# Nanobody swaps against the sulfur reduction protein DsrE

The target is the sulfur reduction protein DsrE: MNAAPGADSGVAGTADDRPPQVVLIESQGWCAPVDAGLRRDAVAQARAGRAVLMYLIEDACVLARPGSDAALDELRQAGGRLLVDRFSLEQRGLAGIPLAPGARVADMDELAELVVRPDIQVVWH

The starting binder is a 115-residue nanobody: EVQLVESGGGLVQAGESLRLSCAASGSISGANFMGWYRQPPGKQREGVAAILRSGTIAYAESVKGRFAISKANAKNTVYLQMNSLRPEDTAVYYCKVNIRGRDYWGQGTQVTVSS

Predicted starting complex, target first:
């Protein structure tokens, strides 16, 4: 009853409310050899212990579907957070779709609040 | 390469206004976001305002209601209107523009607010 997602000792019951250290914005779906590079970088940083948040906008919002991208599954397992833009989903007729575990829908106001912070590394593709 | 030059800083008294401009050497119409940051004397740089390509704007809590960010794409310029200035707004102000995944920073303009 006290197991947390990830089941690691010492993390049960702890909410991950840390401010992100890295925010990566993905705007393109899976279509070209370099498209996965940003997601692989996000996984590497999360595995190194950084607080990572990936924000999916525009065509990349399709990656929020369960099982759609192995790197995003790895990101969540490494403690990274995944947000997907509501407006992007609505424009593509994807409002209300099931989301990958741990992902949530967000609005651009939340992204703007992150971008204005000076100590967050922002990578935008 | 894009170069950014800030202007409009100076010495003013508390309660007065200033308008900062950031002129870009290239087009900013495709920028992912633009922002203003400031470094108070002896402190780390802090965020002031940002505008995303979508038009969504965020402000630091300490400046909400007093500062307004805007852009003029035709002039390749980002602005910061600063009203009701306070001594704690004293800082070097920098603009930043993110274009095609790269950050470009200006050299900064000094704003000093005396009581």
């Amino acid at each position: 009853m006290n197991a947390a997602p990830g089941a690691d000792s010492g993390v049960a019951g702890t909410a991950d409310d840390r401010p992100p250290q890295v925010v990566l914005i993905e705007s393109q779906g899976w279509c070209a050899p370099v498209d996965a590079g940003l997601r692989r970088d996000a996984v590497a940083q999360a595995r190194a212990g950084r607080a990572v948040l990936m924000y999916l906008i525009e065509d990349a919002c399709v990656l929020a579907r369960p099982g759609s991208d192995a790197a995003l599954d790895e990101l969540r397992q490494a403690g990274g957070r995944l947000l997907v833009d509501r407006f992007s989903l609505e424009q593509r007729g994807l409002a209300g779709i099931p989301l990958a575990p741990g992902a949530r829908v967000a609005d651009m106001d939340e992204l703007a609040e992150l971008v204005v912070r000076p100590d967050i590394q922002v990578v935008w593709h | 390469e894009v170069q950014l030059v800030e202007s409009g800083g100076g010495l003013v008294q508390a309660g007065e206004s200033l308008r900062l401009s950031c002129a870009a050497s290239g087009s900013i119409s495709g920028a992912n976001f633009m922002g203003w940051y400031r470094q108070p004397p002896g402190k780390q740089r802090e965020g002031v305002a940002a505008i995303l390509r979508s038009g969504t704007i965020a402000y630091a809590e300490s400046v909400k209601g007093r500062f307004a960010i805007s852009k003029a794409n035709a002039k390749n310029t980002v602005y910061l209107q600063m009203n009701s200035l306070r001594p704690e707004d004293t800082a070097v102000y920098y603009c930043k523009v993110n274009i095609r995944g790269r950050d470009y920073w200006g050299q900064g303009t000094q704003v000093t607010v005396s009581s």

The site spans a largely greasy helical stretch of the target, Met108 to Val116, with nearby loops and a strand carrying Trp124. Numbering runs sequentially along each chain, without an antibody scheme. Every structure and binding change here comes from a prediction model, and none is measured.

At the start, the binder's CDR1 residues Asn32 and Phe33 lean on target Trp124, and framework Tyr37 hydrogen-bonds to the backbone of target Val115. In CDR2, Ala50, Leu52, Thr56 and Ala58 cover the helix, while Arg53 forms a salt bridge with target Glu58. Each mutant is built on the best design so far, the baseline, and compared with it.

## CDR3 and the Trp124 face

In this model, N98F with G101I appears to leave the binder much worse at binding the target. Both CDR3 positions originally just graze target Trp124. The mutant cannot be placed reliably, so there are no new contacts to explain the loss or divide it between the swaps.

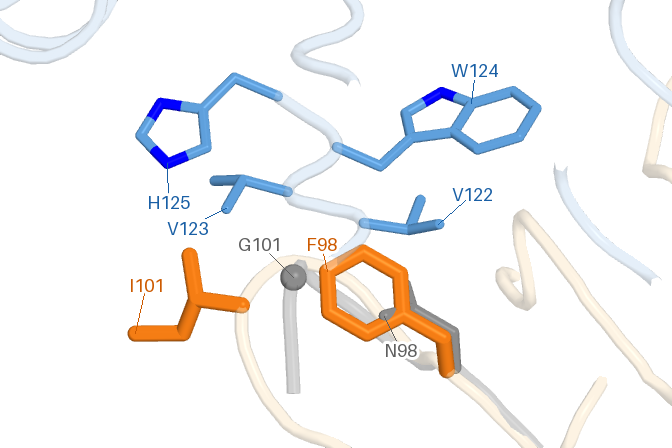
N98F and G101I laid onto the earlier pose beside target Val122 to His125, with old side chains gray, new ones orange and target residues blue. Dashes in these pictures mark polar contacts in a single prediction; some don't hold up in repeat predictions, and the text doesn't count them.

The predicted binding call for N32E with I57L is a large loss. Binder Glu32 rests on target Trp124 as the asparagine does, and CDR2 position 57 only brushes target Ala112 either way. A negative charge may be unwelcome beside the ring, but the contacts offer no explanation.

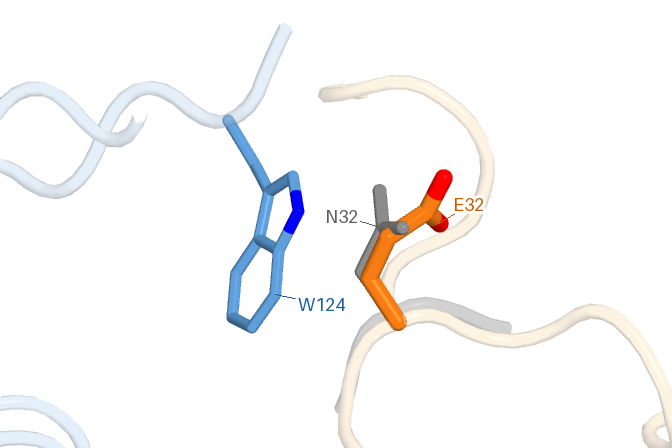
N32E beside target Trp124.

## CDR2 along the helix

The mutant with L52N and A58S is predicted to bind far more loosely than the baseline. Binder Leu52 nestles among target Leu111, Ala112, Val115 and Trp124, while Ala58 meets target Ala112, Glu113 and Val116. Both swaps put polar groups on mostly greasy surface, a plausible reason that no convincing pose emerges.

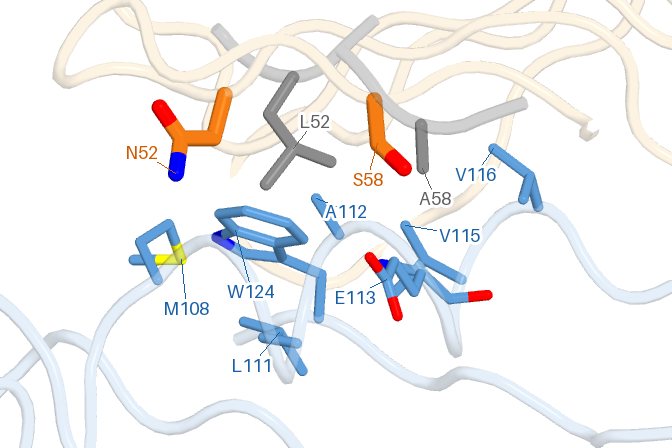
L52N and A58S with the target's Met108 to Val116 stretch and Trp124.

Within the binder, S54F with Y59E leaves predicted affinity about the same. In CDR2, Phe54 lies against target Glu58 and Met108, where serine only skims Met108, and position 59 stays at the fringe of target Glu113. Extra contact does not guarantee a gain, and the baseline stands.

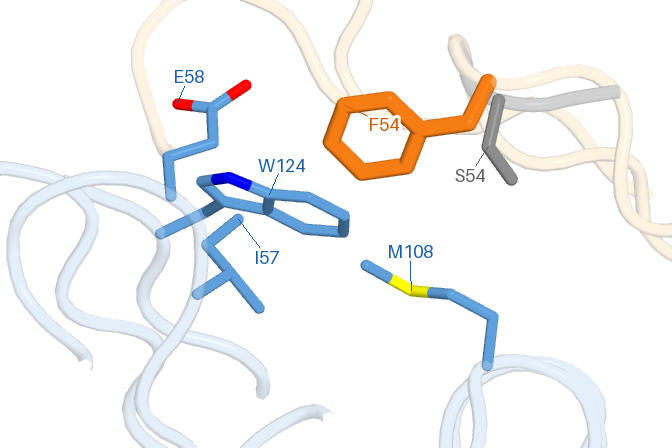
S54F with target Ile57, Glu58, Met108 and Trp124.

## CDR1 and its neighbors

Modelled binding under N32K is severely impaired. Replacing the small, neutral amide beside target Trp124 with a long, charged lysine leaves no dependable pose. This lone swap shows that binder position 32 is sensitive, though length and charge cannot be told apart.

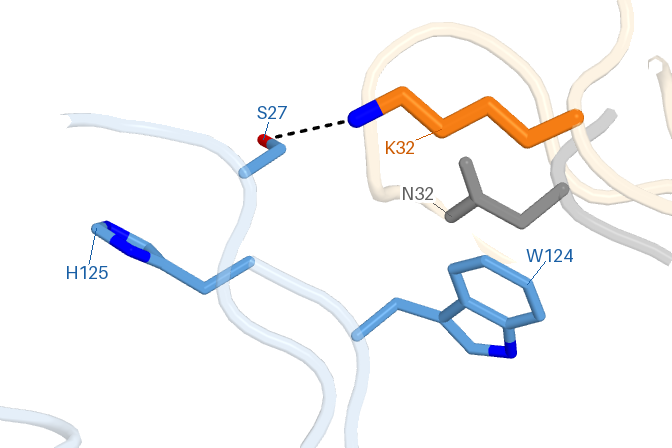
N32K with target Ser27, Trp124 and His125.

F33W with T56I appears to make the modelled binder much worse. Binder Phe33 sits on target Val115 and Trp124, and Thr56 on target Met108 and Asp109. The larger ring may crowd its spot, or isoleucine may suit the aspartate poorly, but the pose is too uncertain to say.

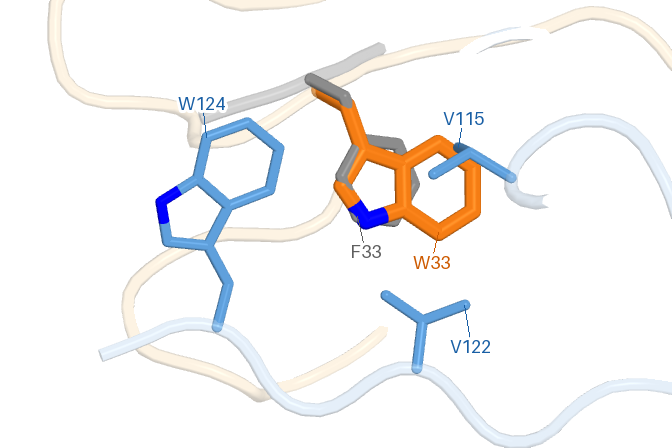
F33W with target Val115, Val122 and Trp124.

For N32G with L52H, the computed call is a heavy loss. Glycine removes the side chain touching target Trp124, and histidine brings a polar ring into the leucine's greasy niche. Either could explain why the model finds no trustworthy arrangement.

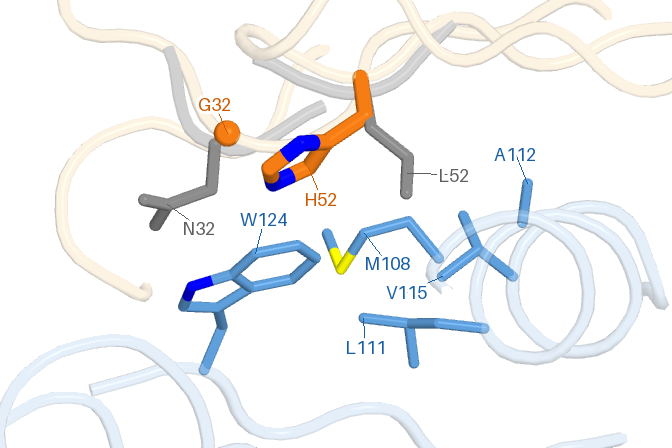
L52H and N32G laid onto the earlier pose, with target Met108, Leu111, Ala112, Val115 and Trp124.

With I57W and N98Y, the binder is expected to be far looser than the baseline. The original residues make only glancing contact, binder Ile57 with target Ala112 and Asn98 with target Trp124. With both enlarged the pose becomes unreliable, and neither can be blamed individually.

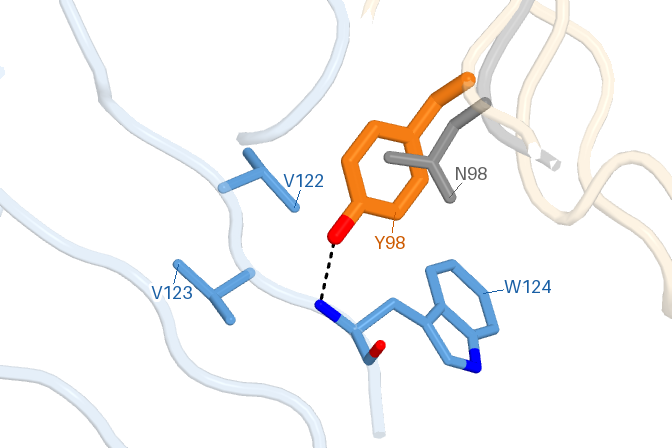
N98Y with target Val122, Val123 and Trp124.

## The strand from Val122 to His125

Together, F33Y and G101R increase the binder's predicted affinity. Binder Tyr33 keeps the ring's contacts with target Val115 and Trp124 and adds Val122. Where glycine only grazes Trp124, Arg101 reaches target His125, lying against it and forming a hydrogen bond. Both swaps extend coverage of the strand, so either may contribute, and both enter the baseline.

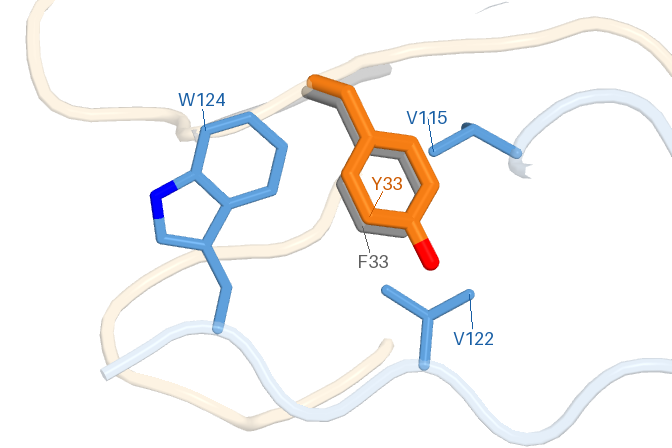
F33Y with target Val115, Val122 and Trp124.

Predicted binding improves under S54N with N98Y, and both are carried forward. Binder position 54 still only skims target Met108, but Tyr98 now presses against target Val123 and Trp124 and hydrogen-bonds to the Trp124 backbone. Elsewhere, binder Leu52 loses target Val115, and the Arg53 salt bridge disappears.

The contacts point to Tyr98 as the likelier contributor. Its earlier appearance in a losing mutant involves a different partner swap and baseline, a reminder that a pair's result is no verdict on each member.

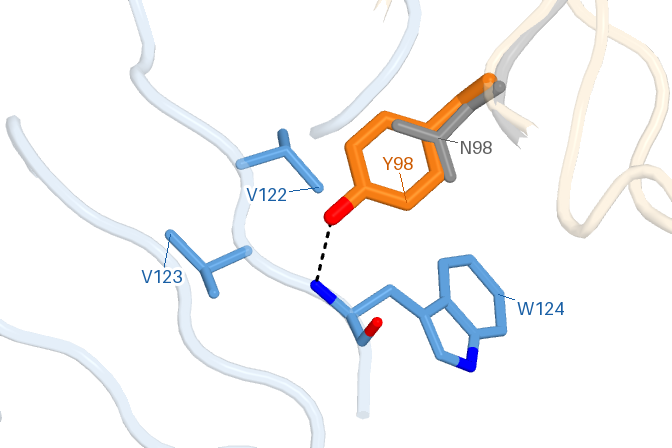
N98Y with target Val122, Val123 and Trp124.

In the model, Y33L leaves the binder much worse at binding. Leucine still touches target Val115 and Trp124 but misses Val122. Binder Tyr37 loses its packing with target Val116 and Pro118, and Ala50 loses Val116. A restored Arg53 salt bridge and closer contact between Asn54 and target Met108 do not compensate. The ring at 33 probably helps seat the neighboring framework.

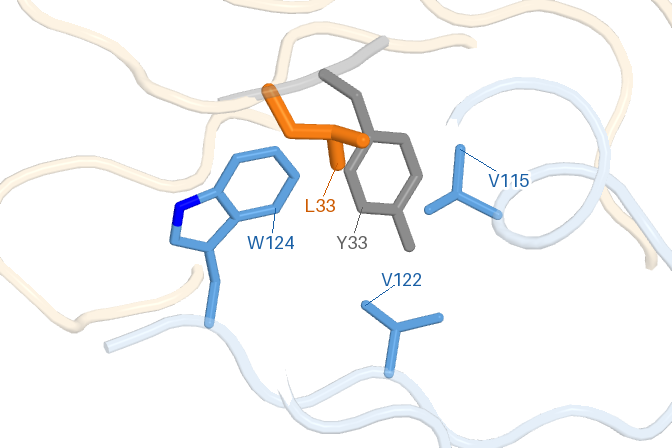
Y33L with target Val115, Val122 and Trp124.

The predicted call for Y98F is a loss. Binder Phe98 retains target Trp124 and trades Val123 for Val122, but the backbone hydrogen bond is gone. Since the swap removes only a hydroxyl, that group seems to anchor the ring against the strand.

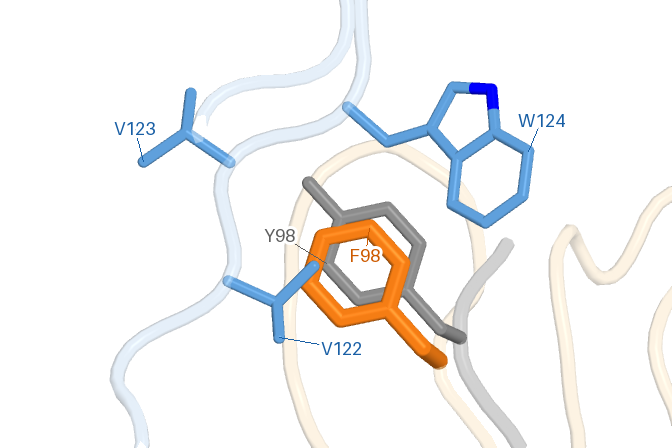
Y98F with target Val122, Val123 and Trp124.

## CDR2 and the target's acidic residues

The R53Y mutant is predicted to bind more tightly than the baseline, and replaces it. Binder Arg53 by now has no consistent partner. Tyrosine fits against target Ile57, Met108 and Trp124 and hydrogen-bonds to target Glu58. That mix seems well suited to a greasy patch with an acid at its edge.

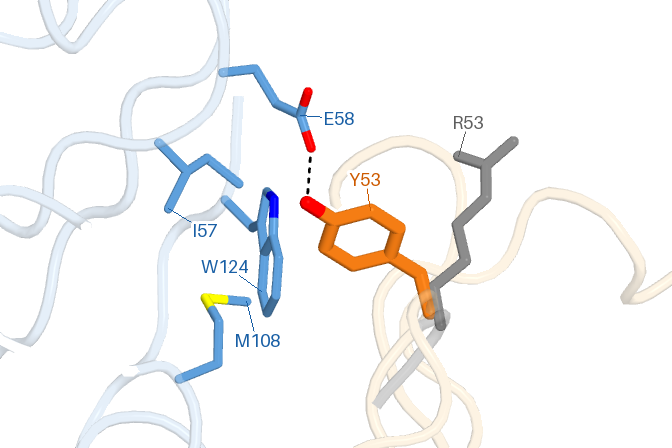
R53Y with target Ile57, Glu58, Met108 and Trp124.

N32L with A58D sharply decreases computed affinity, and no credible pose remains. Leucine replaces the amide beside target Trp124, while aspartate replaces the binder's alanine against target Ala112 and Glu113. Repulsion from that glutamate is plausible, though the pair does not isolate it.

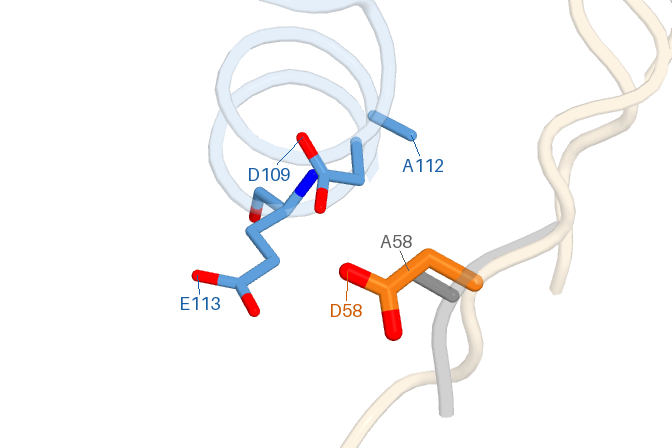
A58D with target Asp109, Ala112 and Glu113.

## Around Trp124 and His125

Under N32F with R101G, modelled binding is badly impaired. Binder Phe32 spreads beyond target Trp124 to Ile25, Ile57 and Leu111, while Gly101 gives up target His125. Binder Tyr98 gains a hydrogen bond to the target's Val122 backbone, but Tyr33 and Tyr53 both lose Trp124, and Tyr53 loses its bond to target Glu58. The new ring may be displacing useful neighbors.

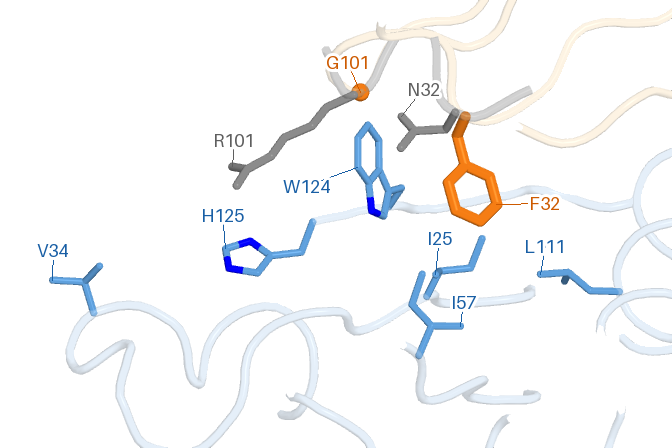
N32F and R101G with target Ile25, Ile57, Leu111, Trp124 and His125.

T56D with R101S appears to leave the modelled binder far weaker. Binder Asp56 keeps target Met108 but loses Asp109, as might happen between like charges. Ser101 falls short of target His125 and merely brushes Trp124. Added packing between binder Tyr53 and target Glu58 does not make up the difference.

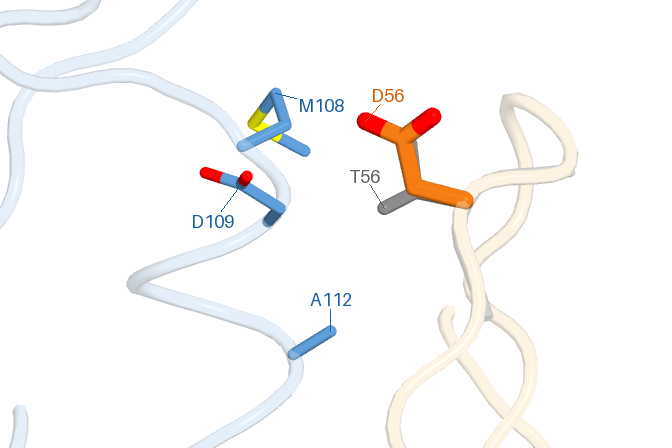
T56D with target Met108, Asp109 and Ala112.

The computed call for N32L with R101Q is a loss. Binder Leu32 still meets target Trp124 and Gln101 still meets target His125, so the contacts leave the drop unexplained. It is milder than when N32L accompanies A58D, which adds to the suspicion of aspartate at binder position 58.

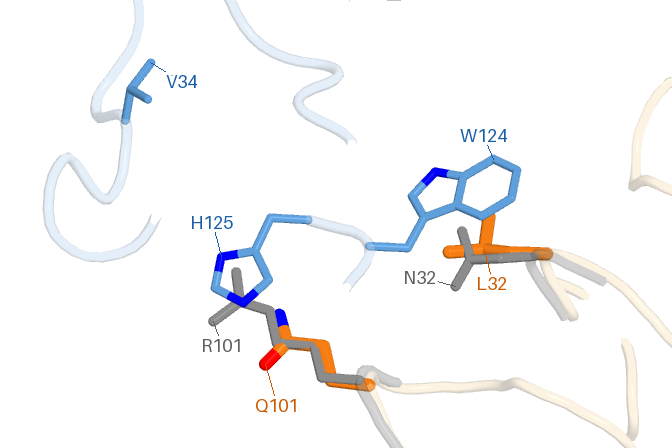
R101Q and N32L with target Val34, Trp124 and His125.

The N32Y mutant is expected to be much looser than the baseline. Binder Tyr32 keeps target Trp124, adds Ile57, Glu58, Met108 and Leu111, and hydrogen-bonds to Asp85, but the whole pose shifts. Binder Tyr53, Asn54 and Ala58 pick up contacts, while framework Tyr37 loses its bond to the target's Val115 backbone and its hold on Val116 and Pro118. Making room for the ring apparently costs that anchor.

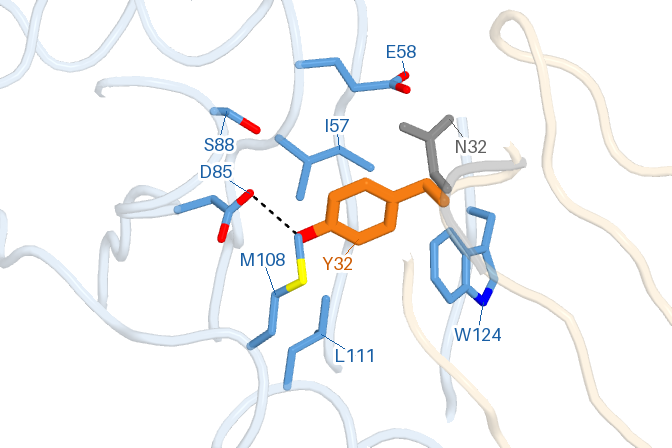
N32Y, with the old binder laid onto the new pose, among target Ile57, Glu58, Asp85, Met108, Leu111 and Trp124.

Y98A with R101L decreases the binder's predicted affinity. Binder Ala98 keeps none of tyrosine's packing or hydrogen bonding on the strand, while Leu101 maintains contact with target His125. The missing tyrosine is the visible deficit, although the leucine may share the cost.

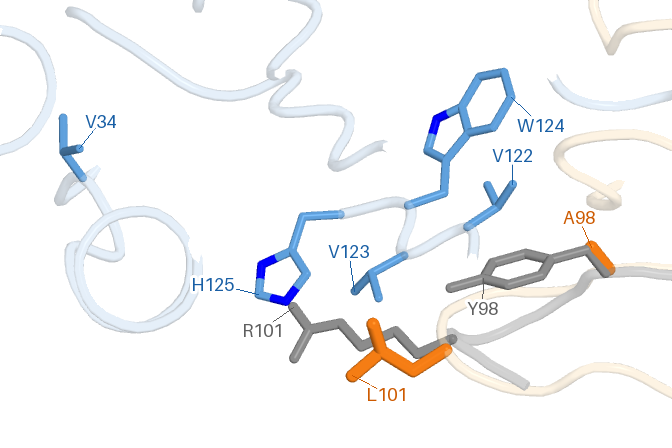
R101L and Y98A with target Val34 and Val122 to His125.

## What the DsrE surface asks for

The best design carries F33Y, R53Y, S54N, N98Y and G101R: EVQLVESGGGLVQAGESLRLSCAASGSISGANYMGWYRQPPGKQREGVAAILYNGTIAYAESVKGRFAISKANAKNTVYLQMNSLRPEDTAVYYCKVYIRRRDYWGQGTQVTVSS

It is predicted to bind far better than the starting nanobody, with a confidently modelled interface.

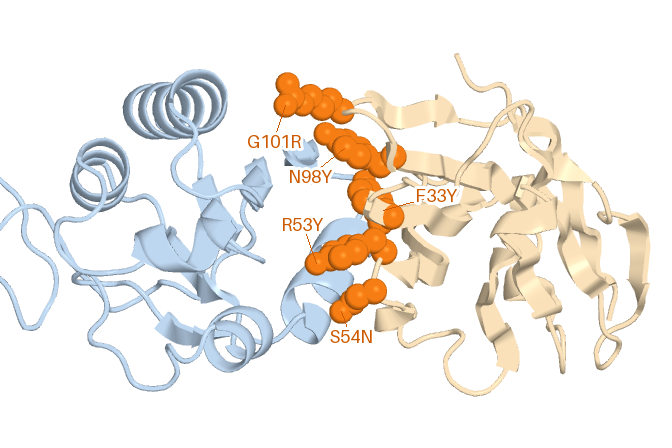
The final complex, with the target pale blue, the binder pale orange and side chains that differ from the start as orange spheres.

The predictions favor a binder that surrounds target Trp124, with tyrosines at binder positions 33, 53 and 98. Position 33 does much better with tyrosine than leucine. At 53, the ring covers a greasy patch while bonding to target Glu58, and at 98 the hydroxyl appears to hold the strand's backbone. A long side chain at binder 101, arginine in the best design, reaches target His125, though that position is never changed alone.

Along the target's helix, the favored binder keeps greasy Leu52, small Ala50 and Ala58, neutral Thr56, and the backbone hydrogen bond from Tyr37. Binder positions 54 and 59 look more forgiving.

The predictions argue against replacing binder Asn32, since every mutant that does so loses ground. More tentatively, because the evidence comes from paired swaps, they disfavor polar residues at binder 52, short ones at 101, and acids facing target Asp109 and Glu113. New contacts are a poor bargain here when they pull the framework away from target Val115 to Pro118.